Client: This site on a RidA family protein is all loops, mixing aromatic rings, charged side chains and exposed backbone. How does a 90-residue minibinder satisfy greasy and polar groups so close together?

The target: MEKKKISHPDRDSAFETGAYSDAVFVGGMLFVSGQASVDFKQSKFILGSIEEETEQTLQNIKAIVENAGATMDQVVKCTVHLADIADFDRFNTVYGRYFTNIRPARTTVQSVLAEGIKVEIDCIVYKG

The starting binder: GVEVLERLIEEAMSEEFRPLRLNYDFTQALGTMKEVARSIRANGGRVSEEDREEIRKAIRVFEKILAEVKDPEQRDLLRRMIAALKDLLQ

A model of the two together, with the target as the first chain:
Amino acid sequence: MEKKKISHPDRDSAFETGAYSDAVFVGGMLFVSGQASVDFKQSKFILGSIEEETEQTLQNIKAIVENAGATMDQVVKCTVHLADIADFDRFNTVYGRYFTNIRPARTTVQSVLAEGIKVEIDCIVYKG
Amino acid sequence: GVEVLERLIEEAMSEEFRPLRLNYDFTQALGTMKEVARSIRANGGRVSEEDREEIRKAIRVFEKILAEVKDPEQRDLLRRMIAALKDLLQ
Repeated sequence: MEKKKISHPDRDSAFETGAYSDAVFVGGMLFVSGQASVDFKQSKFILGSIEEETEQTLQNIKAIVENAGATMDQVVKCTVHLADIADFDRFNTVYGRYFTNIRPARTTVQSVLAEGIKVEIDCIVYKG
Repeated sequence: GVEVLERLIEEAMSEEFRPLRLNYDFTQALGTMKEVARSIRANGGRVSEEDREEIRKAIRVFEKILAEVKDPEQRDLLRRMIAALKDLLQ
């Protein structure tokens, strides 16, 4: 089985660094690395409310998923890291708008996150 | 050597330079340089070809940011990081 690297469509490969891929496709499955509130066109963390950061984070996931030829309806698992678990309900309101059919399996935990971001989400996609 | 790079990485993590760390490319490159420093230490001070490529990428990132940043302290840190990285390529 050969792995295929999938990147966020707005990422400039000339400046891509780090010991990870935005996503890896293998065996009909797409494994998406933890995404956060990043504007890849400006190369900036966009700090905001939990709602704003969740929106940007899920838009980044959606862009990666679509760049792999899949859809958000094909997401089967998400892992959610919140800087503050008290944000769960506000986070969940935004998250729910992105998954309106059979919703993915999910784990949500509190974690120490970089640079003041409030949410980080990874996911697994079954494209087949 | 790698000790100079390590001290600059530590300086870059301070609160003073949080504005640079809000640049996503800077933060990614900084993280990569932490890994390169660890690799060089583990290889007895040798810089592998894989590490050299990551160093070249980091230099490109820091030079791009240096062209955009106006704050003198941020510019000074970037110049010192670029110099330290170029020294590792010698």

Consultant: Each round changes the incumbent, the best binder so far, and is compared with it. All structures and outcomes are computed, with no experiment behind them.

Client: Should I worry that arginine 18 to leucine, leucine 22 to phenylalanine and valine 61 to serine might wreck binding?

Consultant: Yes, predicted binding is far worse. Originally, Arg18 hydrogen-bonds to the target's Glu115 backbone, while Leu22 and Val61 rest against its Leu47 and Phe15. The variant cannot be placed reliably, so contacts cannot identify the culprit.

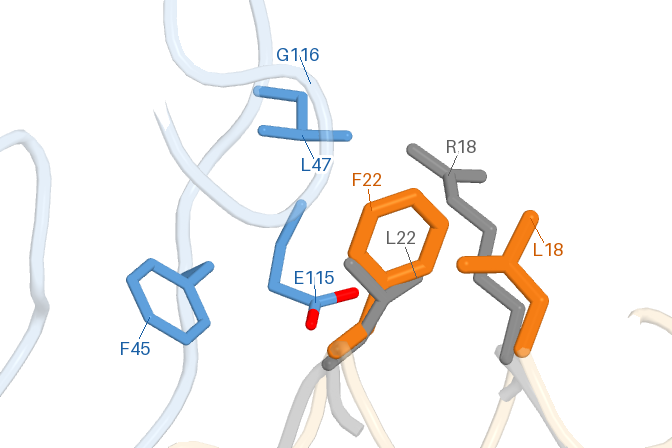
Leucine 22 to phenylalanine and arginine 18 to leucine, overlaid on the earlier pose, with old side chains gray, new ones orange and target Phe45, Leu47 and Glu115 blue. Each close-up shows one of several predicted models, with close polar atoms joined by dashes; the description keeps to bonds found in a majority of the models.

Client: Does threonine 27 to phenylalanine push affinity up or down?

Consultant: Up, by prediction, making this the incumbent. Threonine touches only the target's Phe45; the ring also reaches its Ala114 and Glu115, probably filling space between two loops. Binder Arg18 gains a salt bridge to that glutamate too.

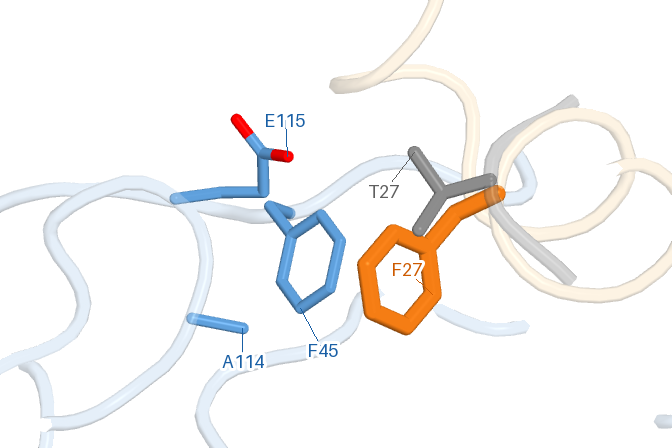
Threonine 27 to phenylalanine, beside target Phe45, Ala114 and Glu115.

Client: True or false: aspartate 25 to asparagine with glutamine 28 to glutamate boosts affinity.

Consultant: False; predicted affinity stays about level, and the incumbent remains. Asn25 preserves the hydrogen bonds to target Ser43. Glu28 keeps the bond to target Tyr20 and turns the one to target Arg11 into a salt bridge, with no evident net benefit.

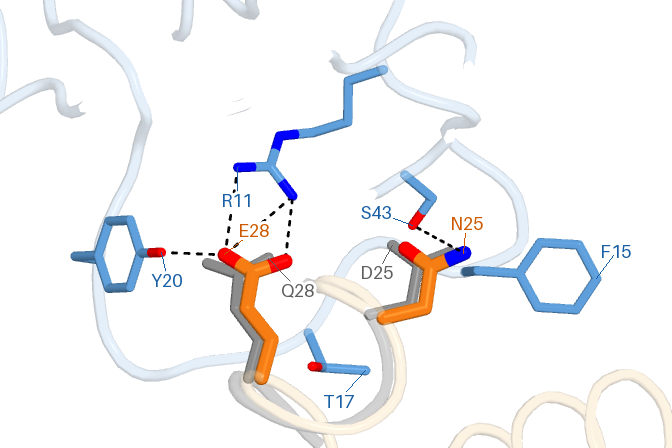
Glutamine 28 to glutamate and aspartate 25 to asparagine, near target Arg11, Tyr20 and Ser43.

Client: I'm worried arginine 18 to asparagine might hurt. Should I be?

Consultant: Yes, binding is predicted to worsen. Arginine offers target Glu115 both a salt bridge and a hydrogen bond to its backbone. Asparagine manages only a hydrogen bond, suggesting that charge and reach matter here.

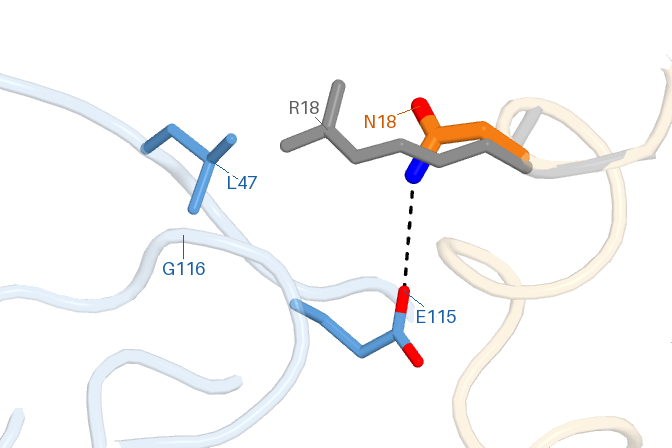
Arginine 18 to asparagine, near target Leu47, Glu115 and Gly116.

Client: Which way do leucine 22 to tryptophan and tyrosine 24 to histidine move affinity?

Consultant: Far down, as modelled. Trp22 shifts its packing from target Phe45 to Leu47 and bonds to the target's Glu115 backbone, while binder Arg18 loses its bonds to that residue. His24 retains tyrosine's packing but not its bond to target Tyr20. Either change could be responsible.

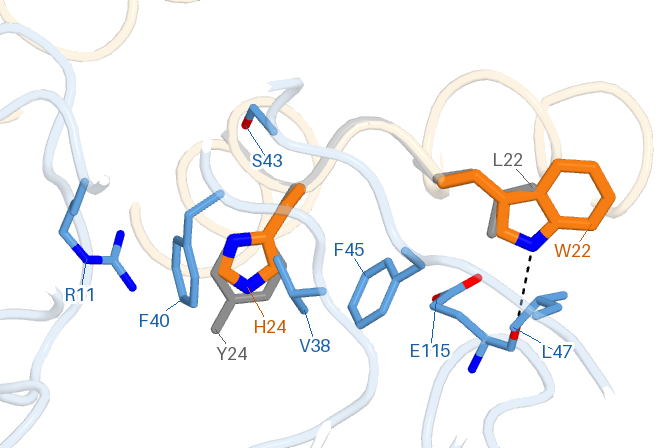
Tyrosine 24 to histidine and leucine 22 to tryptophan, among target Phe40, Phe45, Leu47 and Glu115.

Client: True or false: arginine 18 to glutamine, leucine 22 to histidine and aspartate 25 to asparagine strengthen binding.

Consultant: False; predicted affinity falls sharply. Gln18 only grazes target Glu115, giving up arginine's bonds, and His22 loses leucine's packing against target Phe45. Asn25 appears tolerated in the earlier pairing, so I suspect the other two.

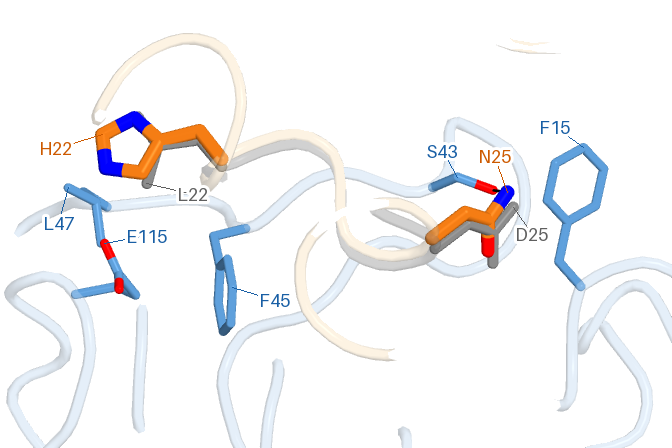
Leucine 22 to histidine and aspartate 25 to asparagine, near target Phe15, Ser43 and Phe45.

Client: Is leucine 22 to isoleucine cause for concern?

Consultant: Yes, modelled binding weakens. The backbone hydrogen bond with target Phe45 survives, but the packing against it goes. Isoleucine is similarly greasy and branches closer to the backbone, so shape probably matters.

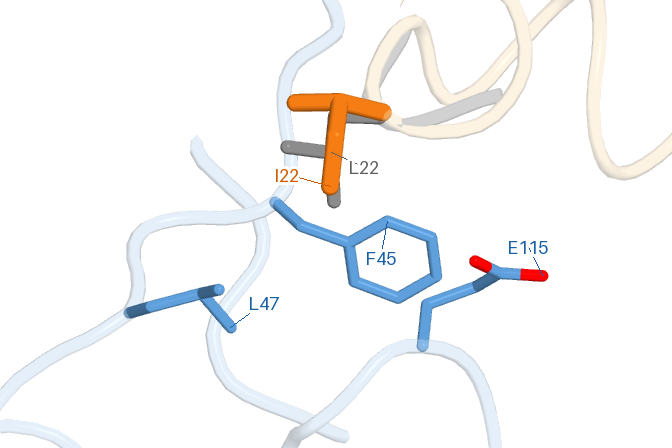
Leucine 22 to isoleucine, beside target Phe45 and Leu47.

Client: I'd welcome your opinion on leucine 22 to glycine, phenylalanine 27 to threonine and lysine 34 to arginine: up or down?

Consultant: Down, by prediction. Gly22 has no side chain to lay against target Phe45, Thr27 falls short of target Ala114, and binder Arg18 loses its bonds to target Glu115. Position 34 makes no lasting contact either way, so lost packing seems the likelier cause.

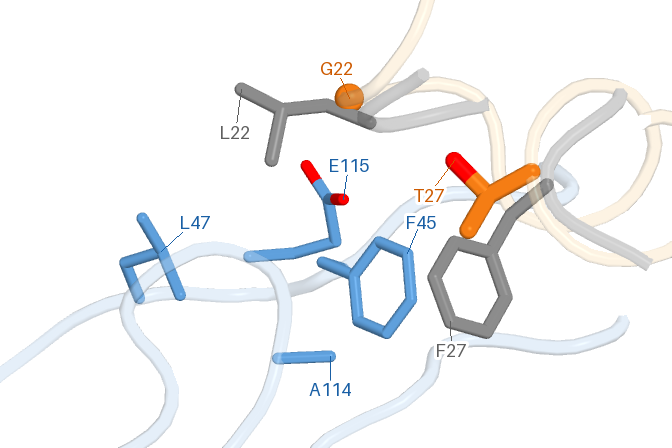
Leucine 22 to glycine and phenylalanine 27 to threonine, near target Phe45, Ala114 and Glu115.

Client: True or false: glutamine 28 to glutamate, threonine 32 to serine and glutamate 35 to aspartate raise affinity.

Consultant: True, predicted affinity rises, and all three enter the incumbent. Glu28 forms a salt bridge with target Arg11, Ser32 gives up threonine's bond to the target's Gly18 backbone, and Asp35 newly brushes target Ala19. The same bridge appears in round three without a gain, so it cannot take the credit alone.

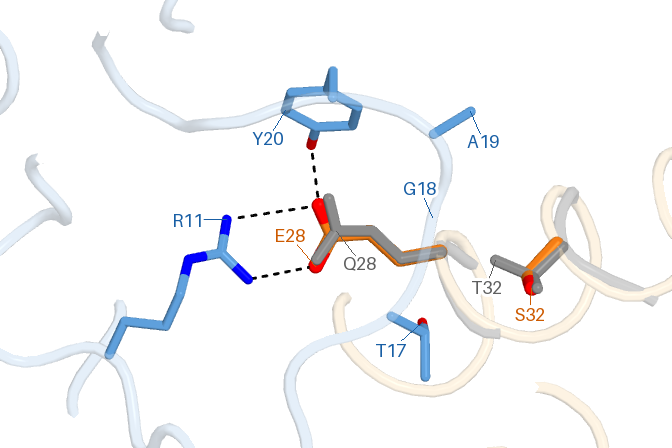
Glutamine 28 to glutamate and threonine 32 to serine, near target Arg11, Gly18 and Tyr20.

Client: Should I be uneasy about tyrosine 24 to tryptophan, phenylalanine 27 to valine and serine 32 to tyrosine?

Consultant: Yes, expected binding is much worse, with no dependable placement. Tryptophan might crowd Tyr24's seat against target Val38, Phe40 and Phe45, valine might underfill Phe27's space, and Tyr32 adds bulk near target Thr17. All that is conjecture.

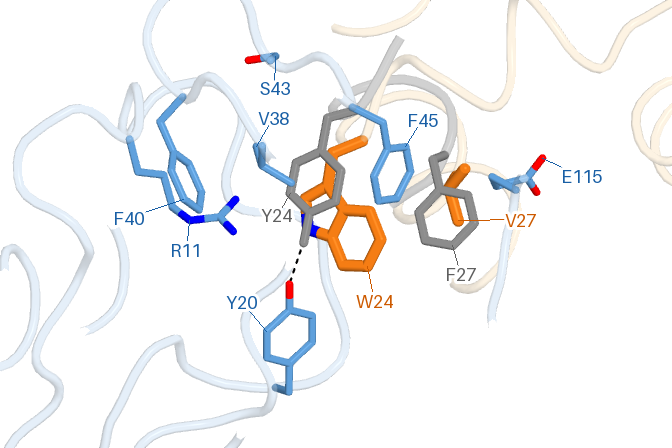
Tyrosine 24 to tryptophan and phenylalanine 27 to valine, with target Val38, Phe40, Phe45 and Glu115.

Client: Does phenylalanine 27 to serine raise or lower affinity?

Consultant: It lowers predicted affinity. Where the ring lies against target Phe45, Ala114 and Glu115, serine merely skims Phe45 and Glu115. Binder Arg18 and Glu28 also lose their salt bridges, suggesting that the ring steadies the surrounding interface.

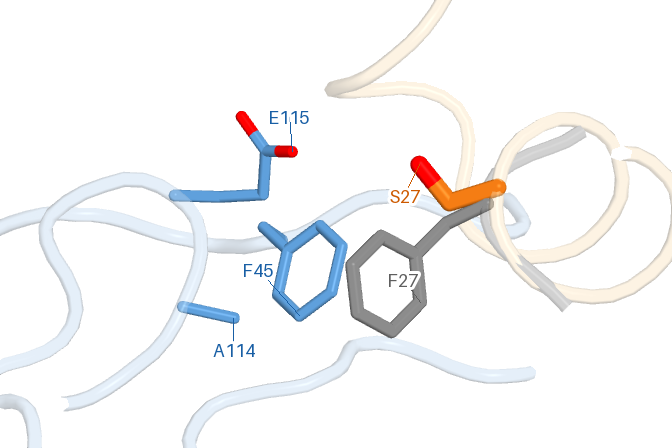
Phenylalanine 27 to serine, beside target Phe45, Ala114 and Glu115.

Client: True or false: arginine 21 to histidine, asparagine 23 to serine and serine 32 to threonine improve binding.

Consultant: False; computed affinity drops steeply. His21 replaces a salt bridge to target Glu115 with a hydrogen bond, and binder Arg18 loses its bridge too. Position 23 still just brushes target Ser43. Thr32 regains the bond to target Gly18, apparently too little to offset the lost charge pairing.

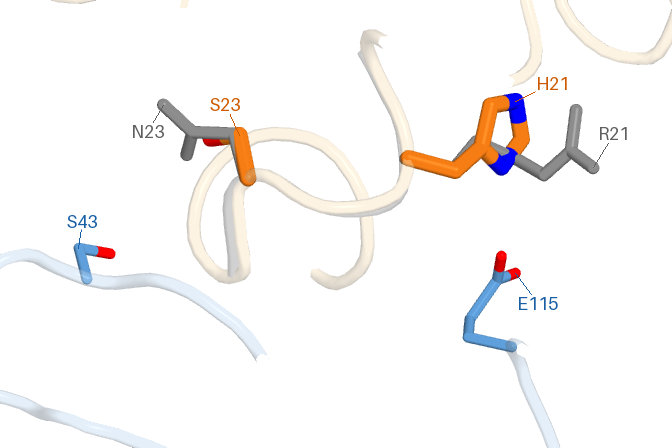
Arginine 21 to histidine and asparagine 23 to serine, near target Ser43 and Glu115.

Client: Might leucine 22 to arginine, alanine 58 to valine and lysine 64 to isoleucine spoil binding?

Consultant: Yes, predicted binding is far weaker. Arg22 leans on target Leu47 instead of Phe45, and binder Arg18 loses its bonds to target Glu115, perhaps unsettled by another positive charge. Val58 loses a faint contact with target Thr17, while Ile64 meets target Phe15 as lysine does.

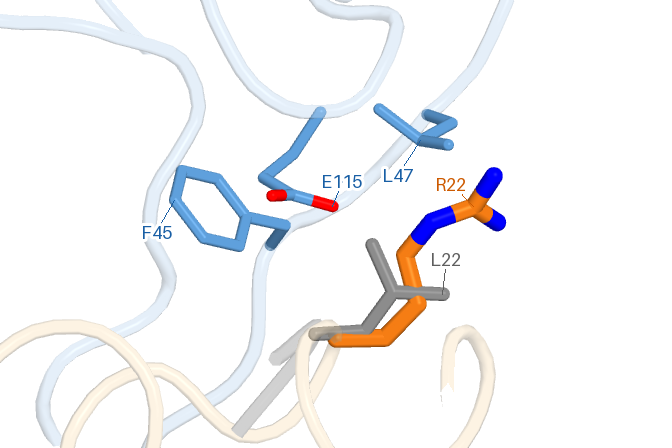
Leucine 22 to arginine, near target Phe45, Leu47 and Glu115.

Client: Where does valine 61 to arginine send affinity?

Consultant: Down, as modelled. Both side chains contact target Phe15, but binder Arg18 loses its salt bridge, and binder Ala29 and Arg60 lose hydrogen bonds to target Thr17 and Ala14. The long, charged replacement may shift how the binder sits.

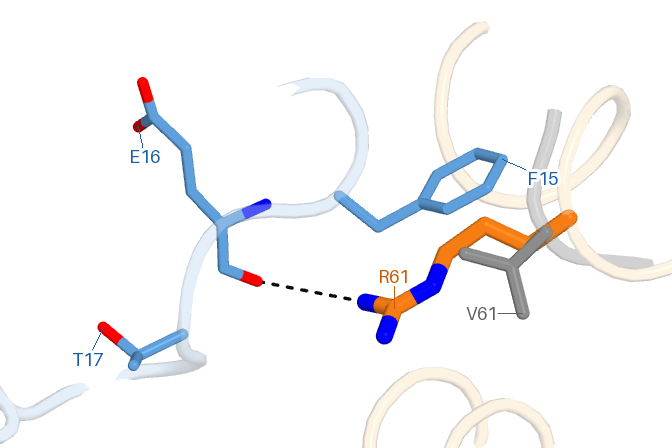
Valine 61 to arginine, beside target Phe15, Glu16 and Thr17.

Client: True or false: leucine 22 to glycine, phenylalanine 27 to aspartate and aspartate 35 to threonine boost affinity.

Consultant: False; predicted affinity plunges, leaving no trustworthy structure to read. Two side chains that cover target Phe45 are gone, and Asp27 could repel target Glu115. Asp35 has only a glancing contact to lose.

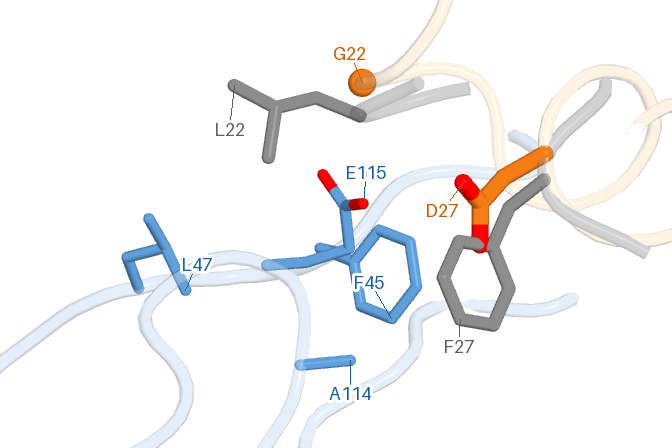
Leucine 22 to glycine and phenylalanine 27 to aspartate, with target Phe45, Ala114 and Glu115.

Client: Should I worry about tyrosine 24 to phenylalanine with glutamate 54 to alanine?

Consultant: No, binding is predicted to improve, and this becomes the incumbent. Phe24 loses the hydrogen bond to target Tyr20 but still nestles against target Val38, Phe40 and Phe45. Ala54 drops a marginal contact with target Thr17 and Gly18. Shedding either polar group might make water easier to displace; their effects aren't separated.

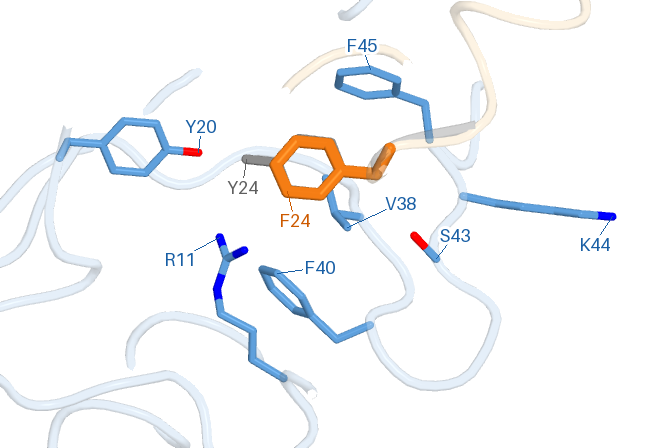
Tyrosine 24 to phenylalanine, among target Tyr20, Val38, Phe40 and Phe45.

Client: Up or down for leucine 22 to phenylalanine, arginine 60 to leucine and valine 61 to tryptophan?

Consultant: Far down, by prediction. Leu60 now presses on target Phe15, and Trp61 adds a bond to its backbone. However, Phe22 trades packing against target Phe45 for Glu115, possibly displacing binder Arg18, whose bonds there disappear.

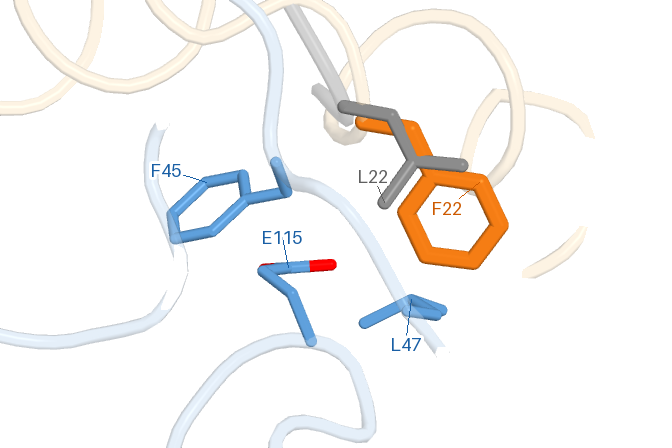
Leucine 22 to phenylalanine, near target Phe45, Leu47 and Glu115.

Client: True or false: phenylalanine 24 to methionine with valine 61 to tyrosine tightens binding.

Consultant: False; computed affinity falls a long way. Met24 reaches the same hydrophobic residues as the ring, and Tyr61 adds a bond to the target's Glu16 backbone, yet binder Arg18 and Glu28 lose their salt bridges. Flexibility at 24 or bulk at 61 could be the cause.

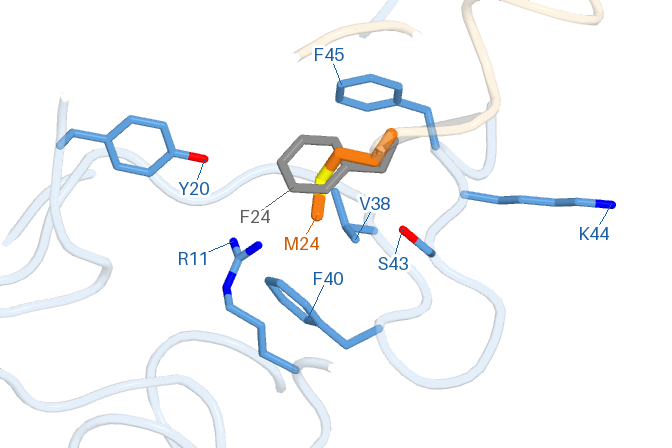
Phenylalanine 24 to methionine, among target Val38, Phe40 and Phe45.

Client: Which design is best overall?

Consultant: The incumbent from round sixteen: GVEVLERLIEEAMSEEFRPLRLNFDFFEALGSMKDVARSIRANGGRVSEEDREAIRKAIRVFEKILAEVKDPEQRDLLRRMIAALKDLLQ

It carries tyrosine 24 to phenylalanine, threonine 27 to phenylalanine, glutamine 28 to glutamate, threonine 32 to serine, glutamate 35 to aspartate and glutamate 54 to alanine. Its interface is confidently modelled, and its predicted binding is far better than the starting binder's.

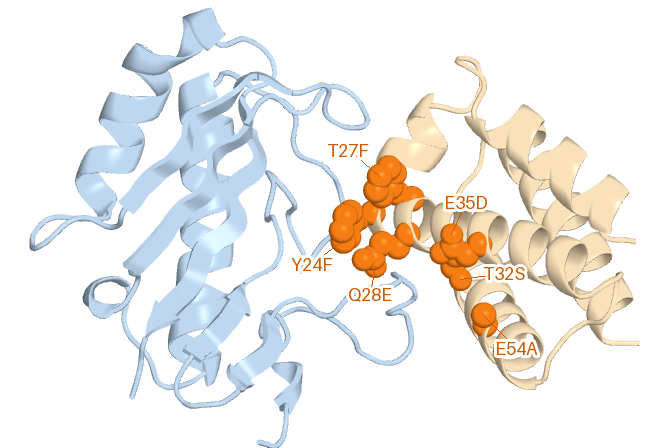
The whole final complex, with the target pale blue, the binder pale orange and side chains that differ from the start as orange spheres.

Client: So what does this target want?

Consultant: The predictions favor hydrophobic side chains fitted around target Phe45: leucine at binder position 22 and phenylalanine at 24 and 27. Single changes support Leu22 and Phe27, whereas Phe24 arrives with a partner. Backbone hydrogen bonds from positions 22 and 24 to target Phe45 and Ser43 accompany that packing.

They also favor complementary charges: binder Arg18 and Arg21 facing target Glu115 and, less certainly, binder Glu28 facing target Arg11. At binder position 61, compact valine appears sufficient against target Phe15.

They disfavor a neutral side chain at 18, a small polar one at 27, arginine at 61 and every variant that replaces Leu22. Bulky rings at 61 are suspect too, though seen only in combination. Be wary of any new contact that costs the binder its Arg18 salt bridge, since that loss repeatedly accompanies weaker predicted binding.